Antibody recognition of a DUF982 domain from Paracoccus

The target, a DUF982 domain-containing protein from Paracoccus, presents a largely helical site where charged groups lie among aromatic rings and small apolar side chains. An antibody Fv must cover the greasy parts without burying the polar ones unpartnered. All structures and binding outcomes here are computed, and none comes from experiment.

Target sequence: MIEINWGKPLSFVISPEGEVKTFSTLETAAYWLDRKWPVDDVQRRHAAQMLDAAAHCMTPVGTAREAFAHAARSAGFLAVAKPH

Starting Fv: VH: QVQLQQSDAELVKPGASVKISCKASGYNFTLFSLHWAKQKPEQGLEWIGYINPDNGKAKYNEKFKGKATLTADKSSSTAYMQLNSLTSEDSAVYFCKRLAPGHWGQGTTLTVSS VL: DIQMTQSPASLSVSVGETVTITCRASENINGFVAWYQQKQGKSPQLLVYAASELADGVPSRFSGSGSGTQYSLKINSLQSEDFGSYYCQHHKSGRWTFGGGTRLEIK

Predicted structure:
């Protein structure tokens, strides 16, 4: 199931203006992949699948987190420094 | 875009069974679990269960074990909910839904008349 | 299983008023709360996800807040199109729990 968090948050620059979004939970990541994603590539689809599987306790949350990170990089989001 | 199209309203007699369908489009059906919920008139929502379309395994709210049976047909991208031994308490609108927020079917009204 | 206690069950208010609807969880749910609006005869529509994130297209007069076991949906400057039913929802391990709902009626 979606437990409280998926380890350390993931932060990305999500706009040309430098806006940073921090993703700490499966729910926020799933919403962004579904509704706010700029591309429809294999990494997006895989991350969406992995988040659904993790939410149903079919794969580790950390695996879904890494799939999301790959999708974000594939979408052109720039990873930023670790949160404080 | 994700769409969940449910079958038409049903009028059935007590004691009968009914099978409600939910046809998915706009995504890979086998890679996402599908949930079902019940809403009686002027009442709240109750979660029935979900099905994993890839392996056909379902999980149920204990209240609905024995009442509902969830299945999925990969080839038609369609999930089904069968309701058995119908009574007037089963009269409701039934929804299918993906876990991702905001993806609901349009609902299927079931009326069980005595 | 987690229980979601939603209050009030119904509320009669006038256009322009501010409304707050609450959900209390039986255990810490760490902000995994969605809020839905449902018009009569329609399926629920997402307003807020992750406790406080406003869904795209939802007017800014809607806001969500809370942490731990207590969460709220606030509607500032109520509009005529805001009447209907509201539900909080939590999910854990594939299981969903809905609040009992709040019917928002025009006074």
């Amino acid at each position: 199931m979606i437990e409280i968090n998926w380890g350390k948050p993931l932060s990305f620059v999500i706009s040309p203006e430098g806006e940073v979004k921090t993703f700490s939970t499966l729910e926020t990541a799933a919403y962004w992949l579904d509704r706010k994603w700029p591309v429809d590539d294999v990494q997006r689809r895989h991350a969406a699948q992995m988040l659904d599987a993790a939410a149903h306790c079919m794969t580790p949350v950390g695996t879904a987190r890494e799939a999301f990170a790959h999708a974000a990089r594939s979408a052109g989001f720039l990873a930023v420094a670790k949160p404080h | 875009q994700v769409q969940l199209q449910q079958s038409d309203a049903e009028l059935v007699k007590p004691g009968a069974s009914v099978k409600i369908s939910c046809k998915a489009s706009g995504y890979n059906f086998t890679l996402f679990s599908l949930h079902w919920a019940k809403q009686k008139p002027e009442q709240g929502l109750e979660w029935i269960g979900y099905i994993n379309p890839d392996n056909g395994k379902a999980k149920y709210n204990e209240k609905f074990k024995g009442k509902a049976t969830l299945t999925a047909d990969k080839s038609s991208s369609t999930a089904y909910m069968q309701l058995n031994s119908l009574t007037s308490e089963d009269s409701a609108v039934y929804f299918c839904k993906r876990l991702a927020p905001g993806h609901w079917g349009q609902g299927t009204t079931l009326t069980v008349s005595s | 299983d987690i229980q979601m206690t939603q209050s009030p069950a119904s509320l009669s208010v006038s256009v322009g008023e501010t409304v707050t609807i609450t959900c209390r969880a039986s255990e810490n749910i760490n902000g995994f709360v969605a809020w839905y609006q449902q018009k009569q005869g329609k399926s629920p529509q997402l307003l807020v996800y992750a406790a406080s994130e406003l869904a795209d297209g939802v007017p800014s007069r809607f806001s969500g807040s809370g942490s731990g076991t207590q969460y709220s949906l606030k509607i500032n400057s109520l509009q005529s199109e805001d009447f209907g039913s509201y539900y909080c929802q939590h999910h854990k391990s594939g299981r969903w729990t809905f609040g009992g709902g709040t019917r928002l009626e025009i006074k």

Numbering is sequential along each chain. Antibody residues carry VH or VL, and unlabelled residues are the target's. Each mutant is compared with the parent, the best design up to that point.

1. VH Y50S is strongly disfavored by the calculation. The parent's CDR-H2 tyrosine rests against H56, whereas the mutant cannot be placed reliably on the target. Serine is probably too short to replace that ring contact.

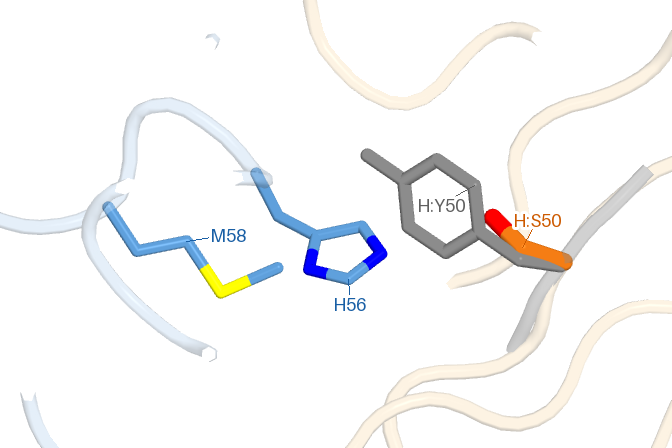
VH Y50S overlaid on the parent's pose near H56 and M58, with the old side chain gray, the new one orange and target residues blue. Here and below, any dashes link polar atoms that lie close in one sampled model; a bond that most other predictions lack is treated as absent in the text.

2. With VH F32N + VL S93L, predicted affinity falls steeply. The CDR-H1 phenylalanine covers A48, Q49 and D52, while the CDR-L3 serine only grazes the target's N-terminus, A55 and C57. Losing the ring is a plausible cause, but the mutant's pose is uncertain and the replacements cannot be separated.

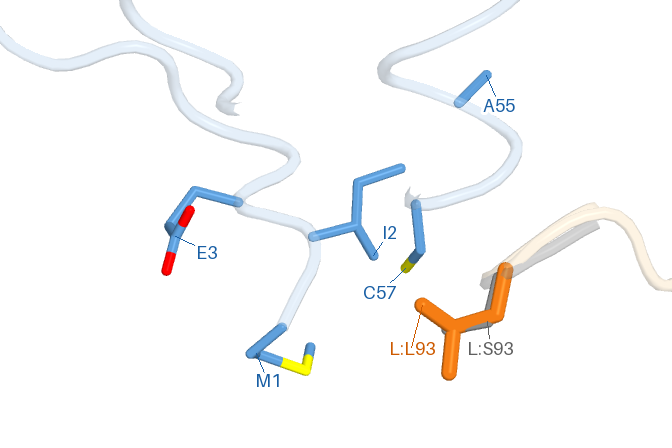
VL S93L with M1, I2, E3, A55 and C57.

3. VL Y49D is expected to be a much weaker binder. This framework tyrosine lies across E27, T28 and Y31, and no dependable pose emerges without it. Aspartate removes aromatic surface and may bring a repulsive charge toward E27.

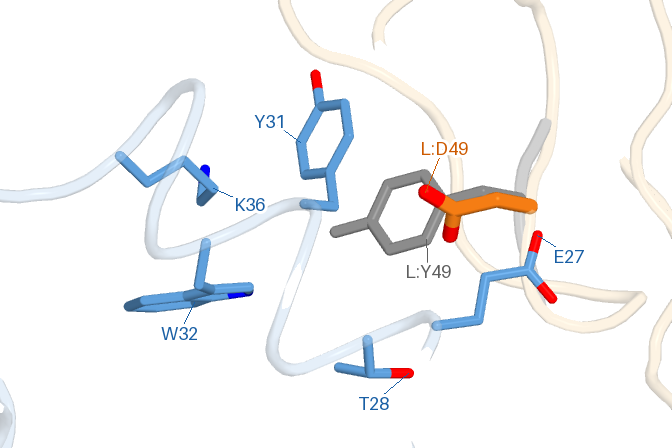
VL Y49D overlaid on the parent's pose, with E27, T28, Y31, W32 and K36.

4. For VH F32Y, predicted affinity drops sharply and the binding mode becomes uncertain. Only a hydroxyl is added, so the phenylalanine's seat against A48, Q49 and D52 may have no room or partner for a polar tip.

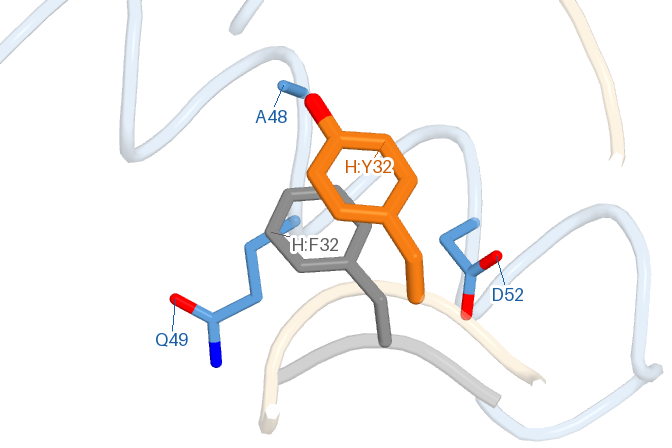
VH F32Y overlaid on the parent's pose beside A48, Q49 and D52.

5. VH L31T + VH A100F is favored by the calculation and becomes the parent. The threonine keeps leucine's contact with Q49, while the CDR-H3 phenylalanine reaches E27, A30 and A55 where alanine made no lasting contact. VH R98 gains a salt bridge to D34 and VH H103 a hydrogen bond to R35, although VH F32 leaves Q49 and VH N52 leaves M58. Extra burial may help, but neither replacement is tested alone.

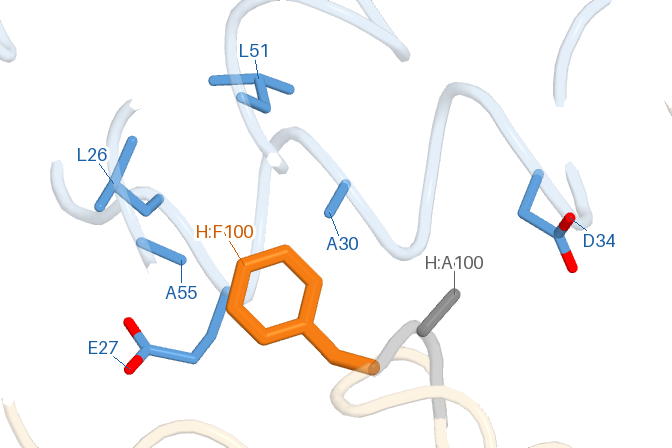
VH A100F among L26, E27, A30, D34, L51 and A55.

6. VH P101G raises predicted affinity and is carried forward. Proline's contacts with Y31 and D34 disappear, as does the bond from VH H103 to R35, while this position's backbone hydrogen bond to R35 survives. Contacts alone do not explain the gain; glycine may let CDR-H3 settle with less strain.

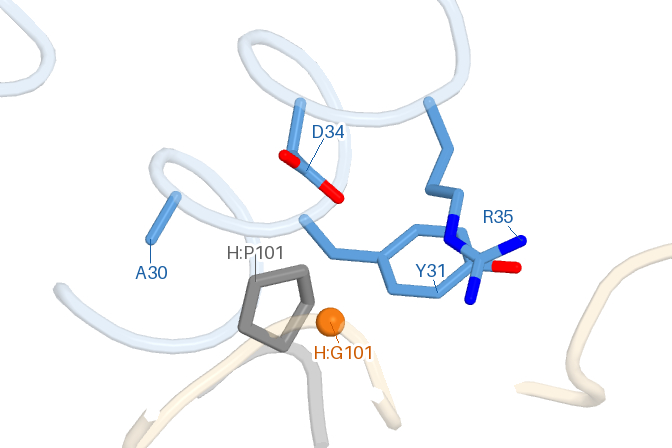
VH P101G with A30, Y31, D34 and R35.

7. VH H103N leaves predicted affinity about level, so the parent stays. Histidine's hydrogen bond to D34 gives way to one from asparagine to R35. The VH R98 salt bridge and VH G101 backbone bond go, but VH F100 reaches L26 and L51, and VH F32 regains Q49. These changes apparently cancel.

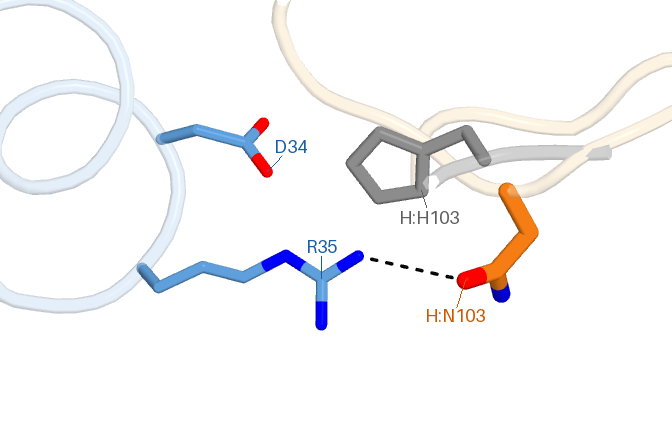
VH H103N beside D34 and R35.

8. VH G101F is expected to be a weaker binder. The ring meets E27, A30 and Y31, and VH N52 recovers M58, but glycine's backbone bond to R35 is lost. Since glycine also outdoes proline, this position seems to favor a small, flexible residue.

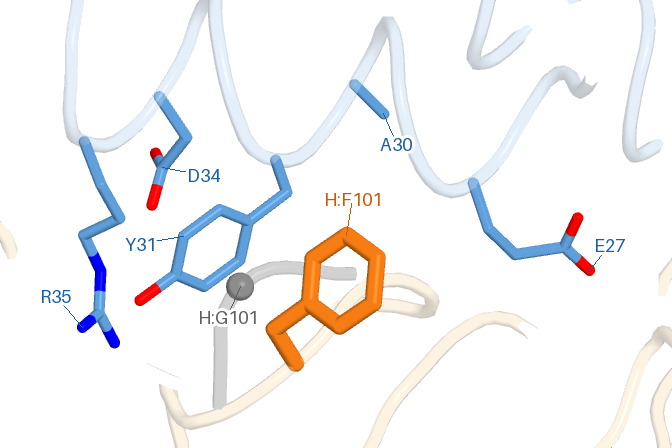
VH G101F with E27, A30, Y31, D34 and R35.

9. VL F32A is expected to be a stronger binder and takes over as parent. In CDR-L1, alanine keeps the contact with I4 but gives up T25, while VH T31 picks up A48. Trimming the ring may let the Fv seat better, though the contacts offer no firm explanation.

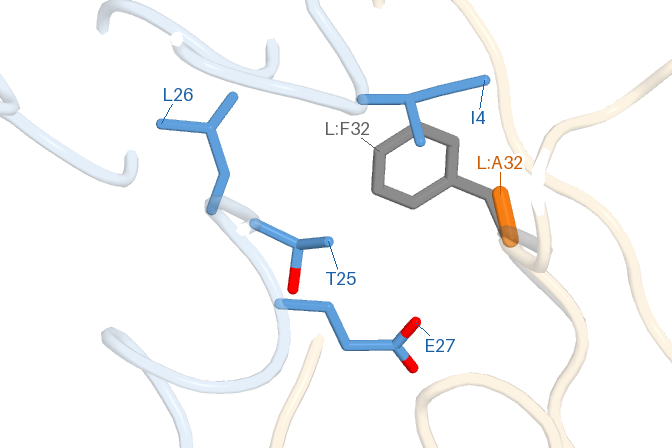
VL F32A near I4, T25, L26 and E27.

10. With VL D56F, predicted affinity falls. This CDR-L2 position retains its backbone hydrogen bond to Y31 but forfeits the salt bridge to K36, and VH T31 leaves A48. The ring gains no contact in return, which probably accounts for the cost.

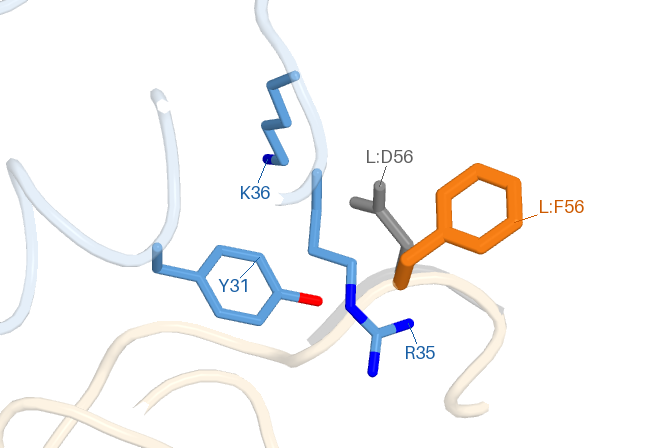
VL D56F with Y31, R35 and K36.

11. VL D56I + VL S93K makes little difference to predicted affinity and is not kept. Isoleucine also loses the salt bridge, but keeps the backbone bond and leans against R35 and K36. Lysine trades serine's hydrogen bond to E3 for contact with C57. VH H103 meets R35, while VL Y49 and VL A50 release E27 and VH T31 leaves A48. The salt bridge thus seems replaceable, though either replacement could be compensating.

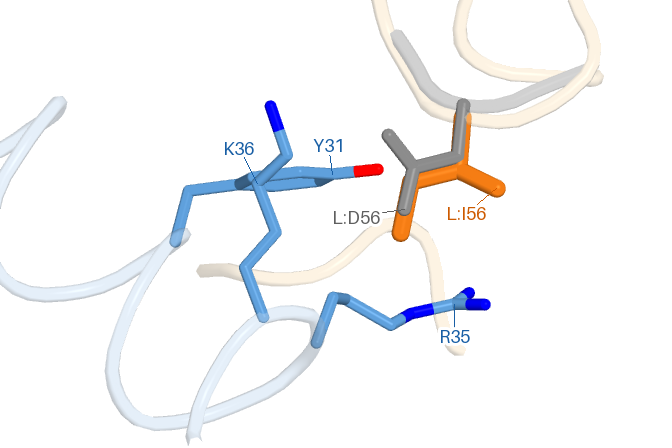
VL D56I with Y31, R35 and K36.

12. The calculation disfavors VH F100L + VH H103L. Leucine at VH 100 still touches A30 and A55 but misses E27, and leucine at VH 103 cannot make histidine's hydrogen bond to D34. The VH G101 bond to R35 also goes, while VH L99 gains A55. Lost ring surface, lost hydrogen bonding or both could be responsible.

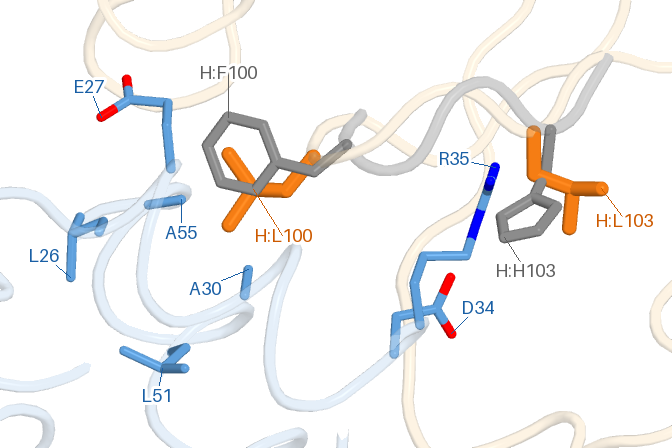
VH F100L + VH H103L with L26, E27, A30, D34, R35, L51 and A55.

13. VL G31S leaves predicted affinity essentially unchanged, and the parent stands. Neither glycine nor serine engages the target steadily at this CDR-L1 position.

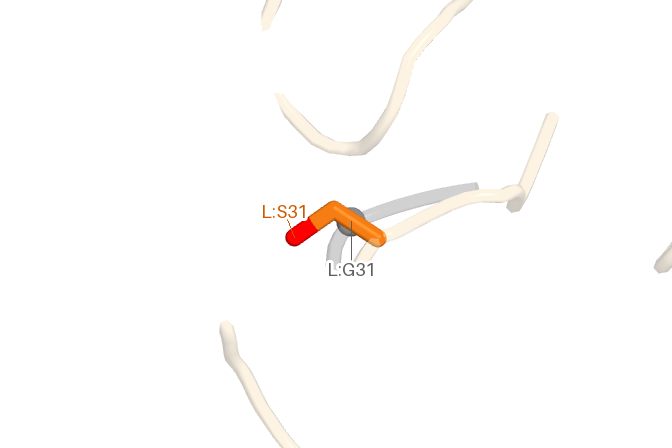
VL G31S, with no target residue close enough to draw.

14. VL Y49E lowers predicted affinity severely. Glutamate only brushes E27 and Y31, where tyrosine covered them along with T28. VL L46 also loses Y31, and VL A50 its backbone bond to E27; new contacts from VH S33 to D52 and VH F100 to L51 do not compensate. As with aspartate, an acid seems a poor substitute for the ring beside E27.

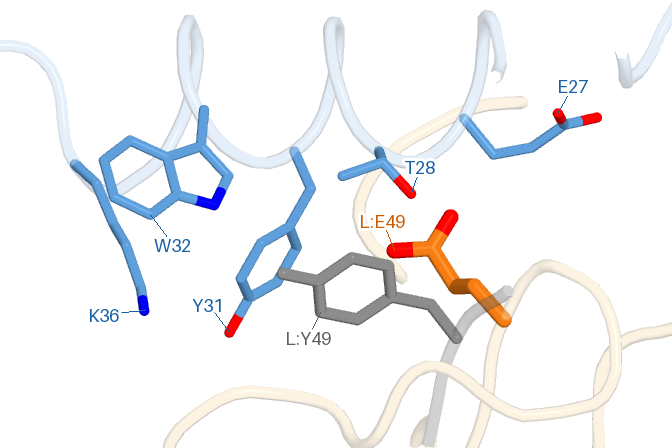
VL Y49E with E27, T28, Y31, W32 and K36.

15. VH Y50N + VH H103S is expected to be a weaker binder. Asparagine scarcely reaches H56, and serine drops the hydrogen bond to D34. The VH R98 salt bridge, VH G101 bond and VH T31 contact with A48 vanish, although VH G102 bonds to D34 through its backbone and VH F100 adds L26 and L51. The result fits a need for tyrosine at VH 50 without isolating it.

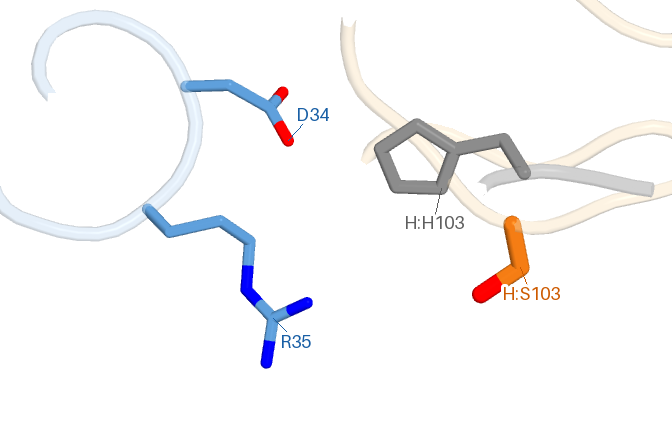
VH H103S beside D34 and R35.

16. With VH N52F + VH L99M + VL G31S + VL S93G, predicted affinity rises, and all four are retained. The CDR-H2 phenylalanine lies against H56 and M58, where asparagine only skimmed M58, and methionine preserves leucine's contact with H56. VL S31 remains disengaged, while glycine surrenders the bond to E3 and lightly touches A55, H56 and C57. VH S33 adds hydrogen bonds to D52 and H56, but VH T31 loses A48, VL A32 loses I4 and VL Y49 loses E27. Closer enclosure of H56 may explain the gain, though no single replacement can be credited.

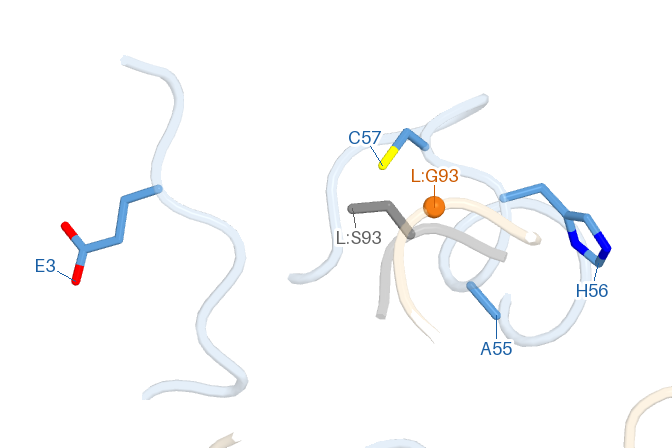
VL S93G near E3, A55, H56 and C57.

The best design overall is mutant 16, with a confidently modelled interface and a predicted affinity far above the starting Fv's. It carries VH L31T + N52F + L99M + A100F + P101G and VL G31S + F32A + S93G.

Final Fv: VH: QVQLQQSDAELVKPGASVKISCKASGYNFTTFSLHWAKQKPEQGLEWIGYIFPDNGKAKYNEKFKGKATLTADKSSSTAYMQLNSLTSEDSAVYFCKRMFGGHWGQGTTLTVSS VL: DIQMTQSPASLSVSVGETVTITCRASENINSAVAWYQQKQGKSPQLLVYAASELADGVPSRFSGSGSGTQYSLKINSLQSEDFGSYYCQHHKGGRWTFGGGTRLEIK

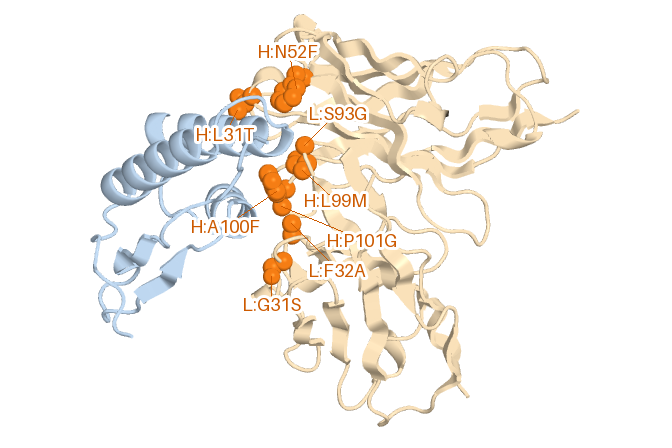
The final complex, with the target pale blue, the Fv pale orange and side chains that differ from the start as orange spheres.

The predictions favor aromatic cover on the target's helices: tyrosine at VH 50 against H56, tyrosine at VL 49 over T28 and Y31, and phenylalanine at VH 32 against A48 and D52. Phenylalanines at VH 52, beside H56 and M58, and VH 100, over E27, A30 and A55, also belong to favored designs, though each arrives with other replacements.

Polar partners complete the modelled interface. VH S33 and VH H35 bond to H56, VH R98 and VH H103 engage D34, and VL E53 and VL D56 pair with K21 and K36. Some of this network appears exchangeable, notably at VH 103 and VL 56.

Small residues are preferred at VH 101 and VL 32. The calculations argue against phenylalanine at those positions or at VL 56, an acid at VL 49, a short polar side chain at VH 50, and even an added hydroxyl at VH 32.